A valine flanked by two more valines lies at the heart of the binding site on the target, pyridoxamine 5'-phosphate oxidase from Nonomuraea. The three form a stretch of strand, with helices and loops on either side, and the binder that faces them is a nanobody of 122 residues. Every structure and every change in binding described here comes from computation, not measurement.

Target sequence: MYQNGTGDRRLRELPETEALRLLAEVPFGRVVFTRHALPAIRPVNHVVVDGRIVIRSSPGTILGSHVAPAEAVVVAYEADELDGHERLGWSVIVTGVARLVTDPEEAALLRGMLTPWVAGEMEQVIRIQPEIVNGFALVPADARDGARTKIGPAG

Starting nanobody: QVQLQESGGGLVQPGGSLRLSCAASGFTFSVVVMSWVRQAPGEGREWVSYIKVEEGAKYYARSVKGRFTIARDNVKNTLYLLMDSLKSDDTAVYYCARIDRGDGPNLYKIHWGQGTQVTVSS

Folding the sequences together gives this model.
Amino acid sequence: MYQNGTGDRRLRELPETEALRLLAEVPFGRVVFTRHALPAIRPVNHVVVDGRIVIRSSPGTILGSHVAPAEAVVVAYEADELDGHERLGWSVIVTGVARLVTDPEEAALLRGMLTPWVAGEMEQVIRIQPEIVNGFALVPADARDGARTKIGPAG
Amino acid sequence: QVQLQESGGGLVQPGGSLRLSCAASGFTFSVVVMSWVRQAPGEGREWVSYIKVEEGAKYYARSVKGRFTIARDNVKNTLYLLMDSLKSDDTAVYYCARIDRGDGPNLYKIHWGQGTQVTVSS
Repeated sequence: MYQNGTGDRRLRELPETEALRLLAEVPFGRVVFTRHALPAIRPVNHVVVDGRIVIRSSPGTILGSHVAPAEAVVVAYEADELDGHERLGWSVIVTGVARLVTDPEEAALLRGMLTPWVAGEMEQVIRIQPEIVNGFALVPADARDGARTKIGPAG
Repeated sequence: QVQLQESGGGLVQPGGSLRLSCAASGFTFSVVVMSWVRQAPGEGREWVSYIKVEEGAKYYARSVKGRFTIARDNVKNTLYLLMDSLKSDDTAVYYCARIDRGDGPNLYKIHWGQGTQVTVSS
């Protein structure tokens, strides 16, 4: 017996500002990058500062061990909050440019804004400048006026 | 709207002292970091000193440690930078910069003042 009628789901595109705000609603995401022609994905904690994604990383993981001061890597960054039971939520994918934060005091300041989940000397701070922001909300298809509101709990 | 206004800059001789002030409007409970950032002509910005508001911890760039003191007056919501033993290399525009929590648990904004000129010259 189904209690949930046919409730089709549909995707609603999110404006960039809303997508970045939703990405900041969760404390971590996944950075996706290419090394030696192979894809790599790493879960990382983040904050968003003035529209840029800030993460901590061990040297030699996302950026090479011999990083030139101006070195930049194109990455993707993904965060989501999807309820598999209700089949509702949102997903955000950012394509952008990752660079090392090289000013020691700026790096220390930004590092302190990230809550470490694992103790350790993690020690590079990487700033991801979004270039392409794609966000989608998964919403009920039969929604009426107010049901087209933002995905996620009212805050 | 958060607004930051610096004051106390000016011309001073080497070895002299200045006190910079930054007055802020807005709610103090959203403030995470209060800082001083300077920019010399033709150079990038340099974070000089900051306070983590919740812990009260203070940090200084190596170039100014032992000469500069950052302080906060919670009653007046004012940030100070006490600068002693000034050198010609300290000549710059000094900005107050405040990091606030945004709308969301991991979202932040930086608010900048207009800057105040400090010139150390004999």

Residues are numbered sequentially along each chain, not by an antibody scheme. In the starting model, the binder's CDR3 runs alongside target V47, V48 and V49, pairing backbone to backbone through N106 and Y108. Binder V33, W47, Y50 and I99 gather around L109 on a target helix. Each design below is made from, and compared with, the best one so far, called the parent.

The first design carries N106V, which is predicted to weaken binding greatly. In the parent, this CDR3 asparagine makes main-chain hydrogen bonds with target A24 and V48, bonds through its side chain to the backbone of A24 and V26, and rests against A24, P27 and V47. The variant cannot be placed reliably on the target. One possibility is that valine, which branches right beside the backbone, fits poorly where the chains approach so closely. The asparagine stays.

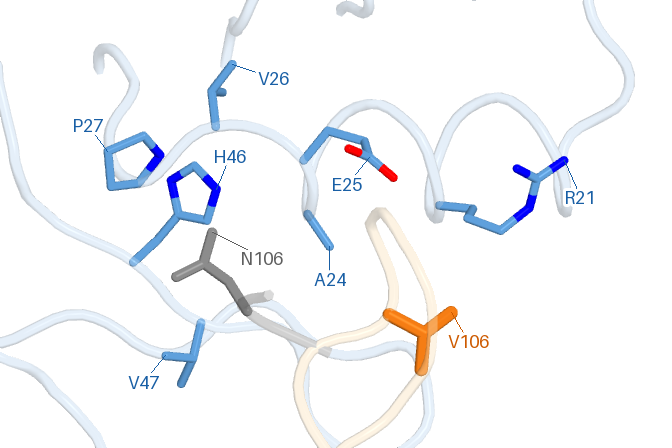
N106V is laid onto the parent's pose near target A24, V26, P27 and V47, with the old side chain gray, the new one orange and target residues blue. Only one of the repeated predictions is pictured each time, with dashes for its possible hydrogen bonds; the description keeps to bonds found in a majority of the models.

Once V32I is made in CDR1, the binder is expected to grip the target more tightly than the parent does. Neither side chain makes lasting contact with the target, and the only change at the interface is that binder I99 loses touch with target M113. The contacts do not explain the gain. This design becomes the parent.

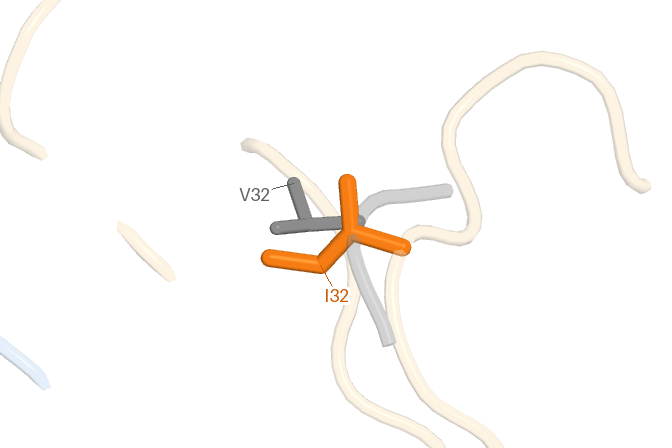
V32I is shown with no target residue close enough to draw.

The binder bearing L107E engages the target far less tightly in the model. The CDR3 leucine lies against target A24 and V48, whereas the glutamate variant finds no dependable binding position. A negative charge is probably costly here, since it would have to shed water beside two nonpolar side chains. The mutation is dropped.

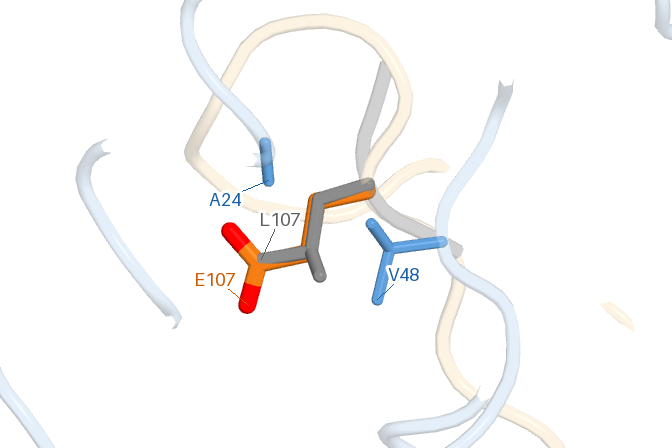
L107E is laid onto the parent's pose beside target A24 and V48.

Together, Y50F and Y108M are predicted to weaken binding sharply. In CDR2, phenylalanine keeps the tyrosine's contact with target L109 but loses E105. In CDR3, methionine preserves the backbone bonds to target V48 and D50 and still touches V49, but gives up V47 and M113. Binder I99 regains its contact with M113. Poorer coverage of the strand is a plausible cause, although the two mutations cannot be separated here. Neither is kept.

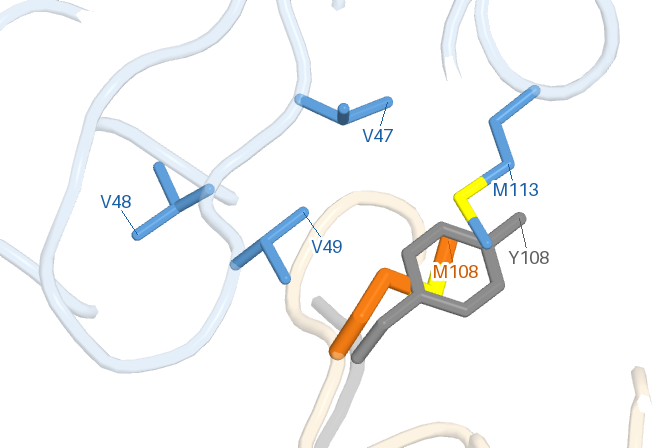
Y108M is shown with target V47, V48, V49 and M113.

With V53I and K109S in place, the binder is expected to hold the target more tightly than the parent. Position 53, in CDR2, has no stable contact before or after, and position 109, in CDR3, only grazes target D50 as either lysine or serine. The contacts reveal neither why the pair helps nor which mutation matters. Both join V32I in the new parent.

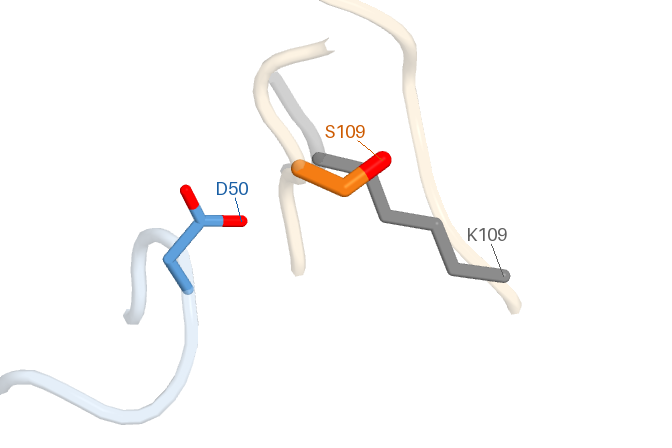
K109S is shown beside target D50.

The design bearing G104A is computed to engage the target more tightly than its parent. The CDR3 glycine merely brushes target E25, while alanine settles against both A24 and E25 at the end of a helix. The backbone bond between binder N106 and target A24, seen at the start but missing in the immediate parent, also returns. The added methyl group may both fill a small gap and restrain a flexible loop. G104A is carried forward.

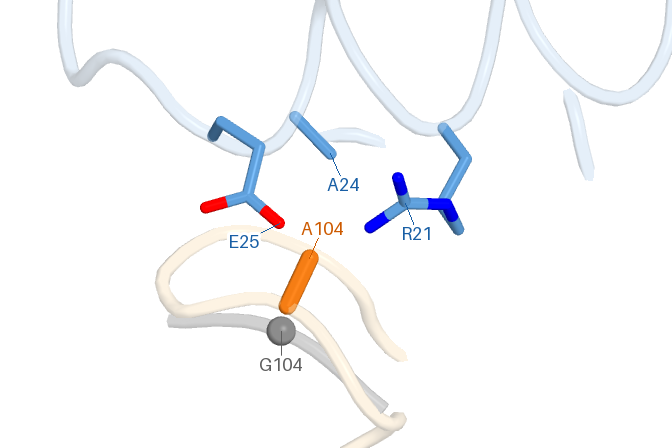
G104A is shown with target R21, A24 and E25.

The mutation L107Q is predicted to leave binding about the same. Glutamine stays against target A24 but loses the leucine's contact with V48, so that contact appears dispensable. Glutamine is also nearly the same shape as glutamate, which suggests that the earlier penalty at this position comes from charge more than from the loss of leucine. With no gain on offer, the parent keeps L107.

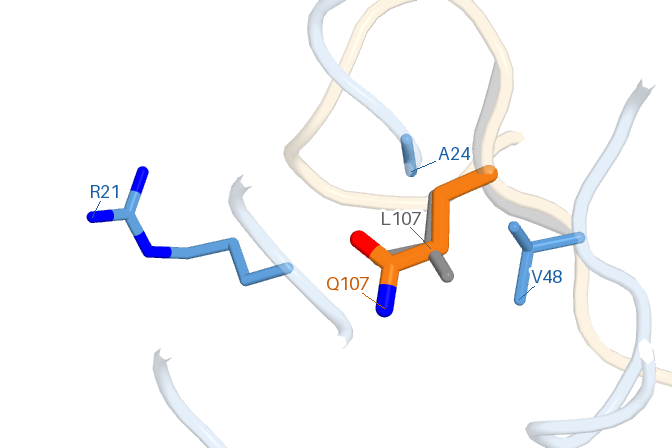
L107Q is shown with target R21, A24 and V48.

Once Y50N and I110F are made, the modelled grip is far looser than the parent's. Binder Y50 normally leans on target E105 and L109, while I110 lies against target V49 and D50 and makes a backbone hydrogen bond to the latter. No trustworthy complex emerges for the variant. Asparagine may be too short to reach the helix, or phenylalanine too bulky for the end of the strand, or both. The pair is discarded.

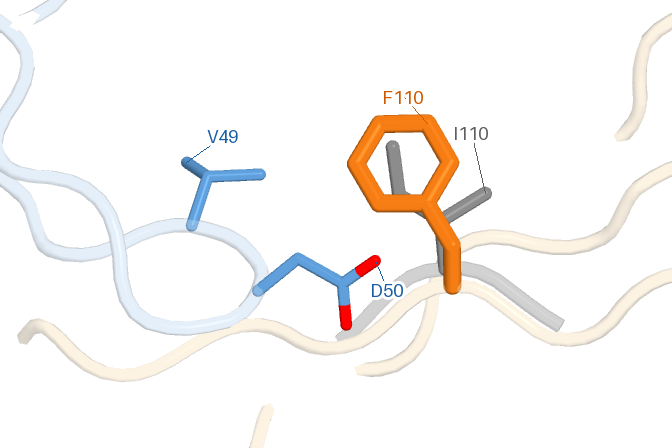
I110F is shown with target V49 and D50.

The binder bearing N106D and Y108L is predicted to engage the target much less tightly, and its position on the target is uncertain. Both residues that pair with the target's backbone are altered. Aspartate replaces a hydrogen-bond donor with a negative charge near backbone carbonyls, and leucine lacks the reach of the ring that spans target V47, V49 and M113. Either could be responsible, and neither is retained.

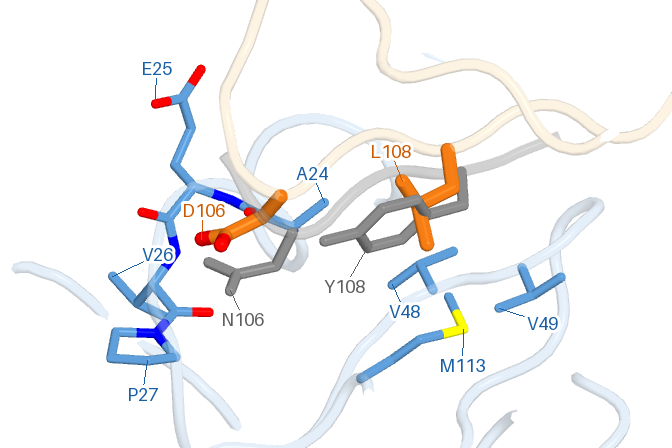
N106D and Y108L are laid onto the parent's pose near target A24, V26, P27, V48, V49 and M113.

Combining V33L with Y108F greatly weakens computed binding. Binder residue 33, in CDR1, moves from target L109 to V49 and M113. Residue 108 loses its backbone bonds to target V48 and D50, leaves V47 and M113, and now lies among target V49, D50, E106 and R127. Binder Y50, N106 and I110 lose contacts too. The whole binder seems to have shifted out of register with the strand, and the parent stands.

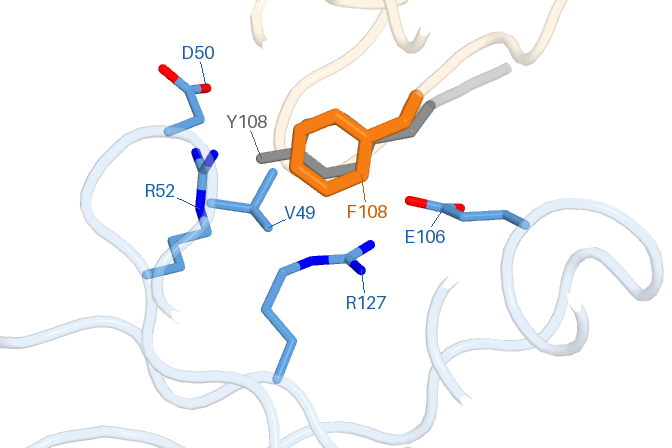
Y108F is shown near target V49, D50, R52, E106 and R127, with the parent laid onto the variant's pose.

After D103G and I110L, the binder is expected to grip more loosely than the parent. Binder D103 only skims target R21 and E25, and glycine makes no persistent contact in its place. Leucine at 110 still touches target D50, but loses both the hydrogen bond to it and the packing against V49. The larger change in contacts is thus at 110, though this pair alone cannot assign the cause. Both mutations are set aside.

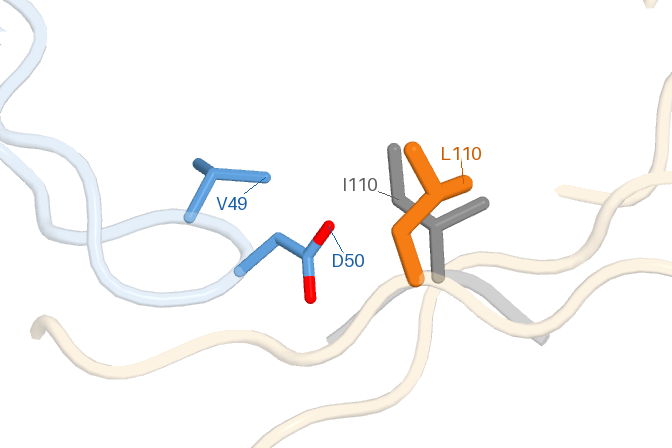
I110L is shown with target V49 and D50.

The binder bearing Y108F alone engages the target far less tightly in the model. Phenylalanine maintains the backbone bonds to target V48 and D50 and still covers V47 and V49, but no longer reaches M113. Removing the hydroxyl group is therefore enough for a large predicted loss. No hydrogen bond is seen for that group, so its role may be to extend the side chain toward the target helix. The tyrosine stays.

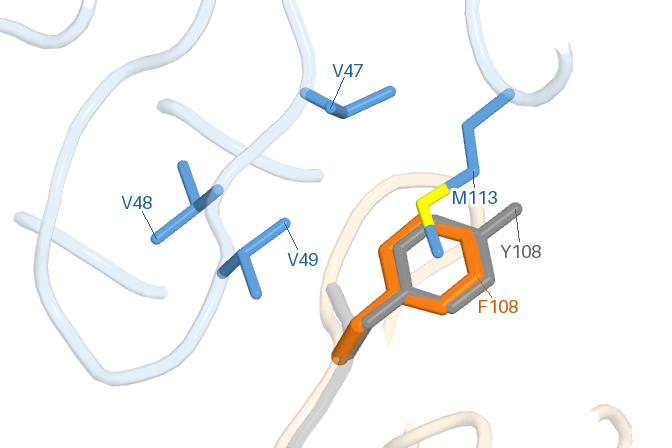
Y108F is shown with target V47, V48, V49 and M113.

The mutation N106R is predicted to weaken binding. Arginine keeps the main-chain bonds with target A24 and V48 and lies along A24, V26, P27 and V47, but the asparagine's side-chain bonds are gone. Elsewhere, binder D103 gains contact with target R21, and binder Y50 parts from target E105. A flexible, charged chain may pack too poorly to repay the lost bonds. The parent is unchanged.

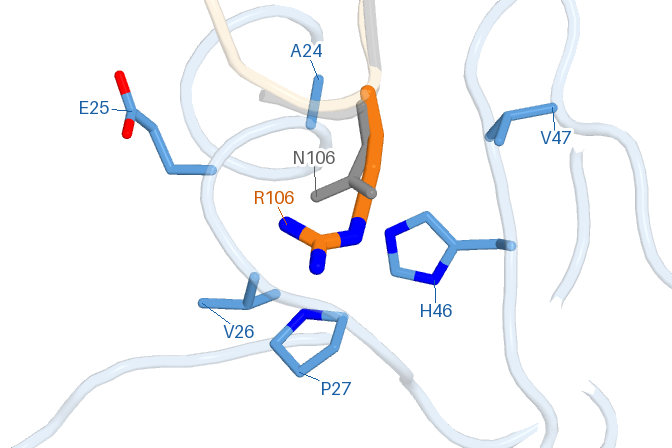
N106R is shown with target A24, E25, V26, P27, H46 and V47.

Once E55S is made, the binder is expected to grip about as tightly as the parent. This CDR2 position makes no sustained contact as either glutamate or serine, consistent with its size and charge mattering little to the interface. The mutation is not adopted.

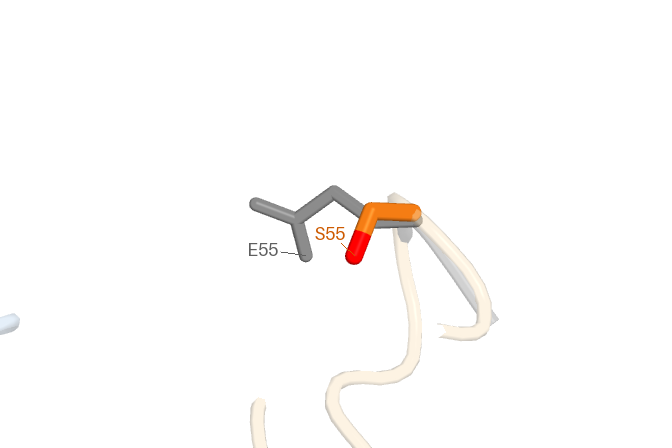
E55S is shown with no target residue near enough to draw.

The binder bearing D103G alone is predicted to engage the target about as tightly as the parent. The aspartate's glancing contacts with target R21 and E25 dwindle to a light touch on E25. Since this costs little by itself, I110L is the likelier cause of the loss when the two are paired. The binder keeps D103.

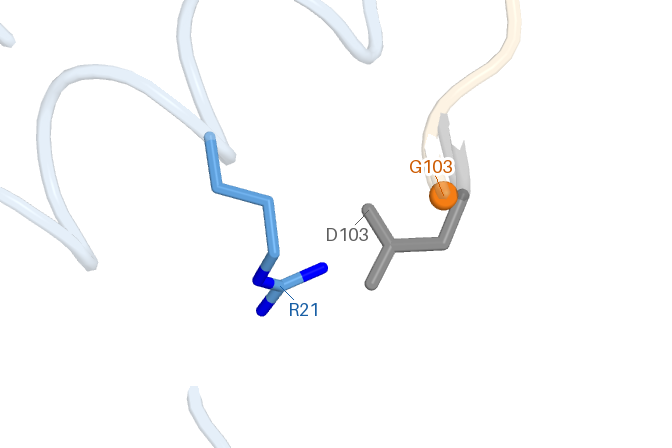
Binder mutation D103G is shown beside target R21.

In the calculations, N106F leaves binding essentially unchanged. Phenylalanine cannot make the asparagine's side-chain hydrogen bonds, but it preserves the main-chain bonds with target A24 and V48 and spreads over A24, E25, V26, P27 and V47. Broad packing by a flat ring apparently makes up for the polar contacts, which argues that valine's difficulty here is one of shape. The parent is retained.

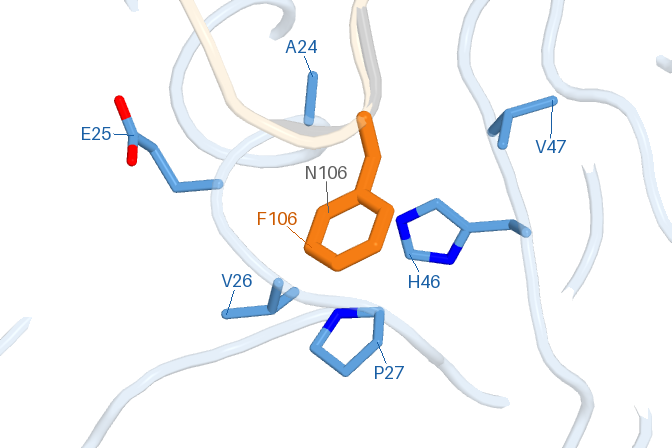
N106F is shown with target A24, E25, V26, P27, H46 and V47.

With N106Y, the predicted grip is again about as tight as the parent's. Tyrosine keeps the same main-chain bonds and touches the same target residues as phenylalanine. The ring presumably does the work, with the hydroxyl adding nothing evident, in contrast to binder position 108. The asparagine remains.

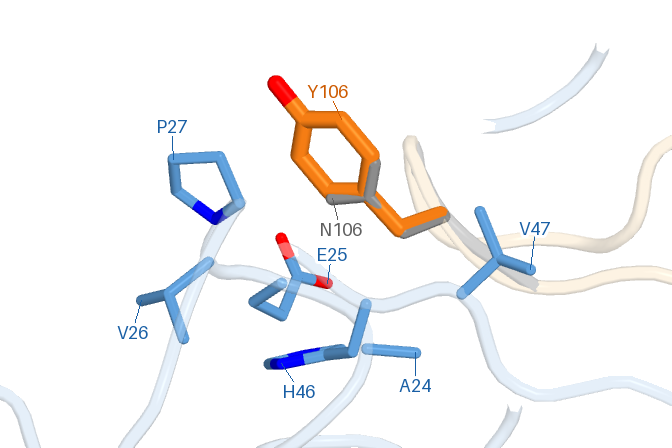
N106Y is shown with target A24, E25, V26, P27, H46 and V47.

The best design of the series carries V32I, V53I, G104A and K109S. It is predicted to bind far better than the starting nanobody, and its interface is modelled with confidence.

Final sequence: QVQLQESGGGLVQPGGSLRLSCAASGFTFSVIVMSWVRQAPGEGREWVSYIKIEEGAKYYARSVKGRFTIARDNVKNTLYLLMDSLKSDDTAVYYCARIDRGDAPNLYSIHWGQGTQVTVSS

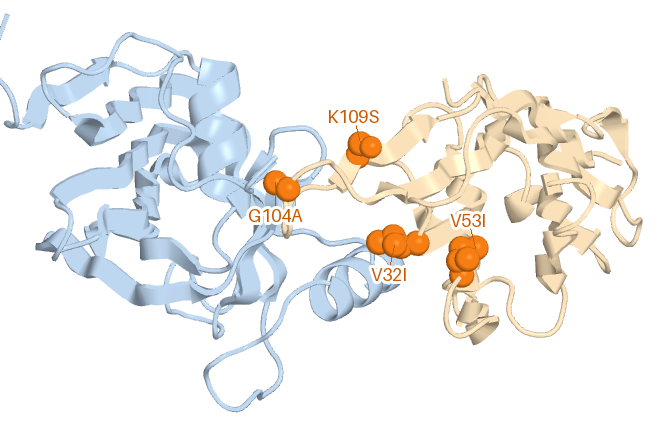
The final complex is shown with the target pale blue, the binder pale orange and the side chains that differ from the start as orange spheres.

Against this target, the predictions favor a CDR3 that pairs its backbone with target A24, V48 and D50 and covers the neighboring nonpolar surface. Binder position 108 calls for tyrosine, which bridges the strand's valines and target M113. Position 106 accepts either asparagine, for hydrogen bonding, or an aromatic ring, for packing. Position 107 takes an uncharged leucine or glutamine, position 104 does better with alanine than glycine, and position 110 probably prefers isoleucine.

On the adjoining helix, binder V33, Y50 and I99 surround target L109, while binder W47 meets target D103, E105 and E106. These are sensibly left alone, although V33 and Y50 are varied only in pairs with other mutations and the others not at all. Isoleucine at binder position 32 and the combination of I53 with S109 are also favored, for reasons the contacts do not show. The predictions argue against valine or arginine at 106, a negative charge at 107, and any trimming of the tyrosine at 108, even by its hydroxyl alone.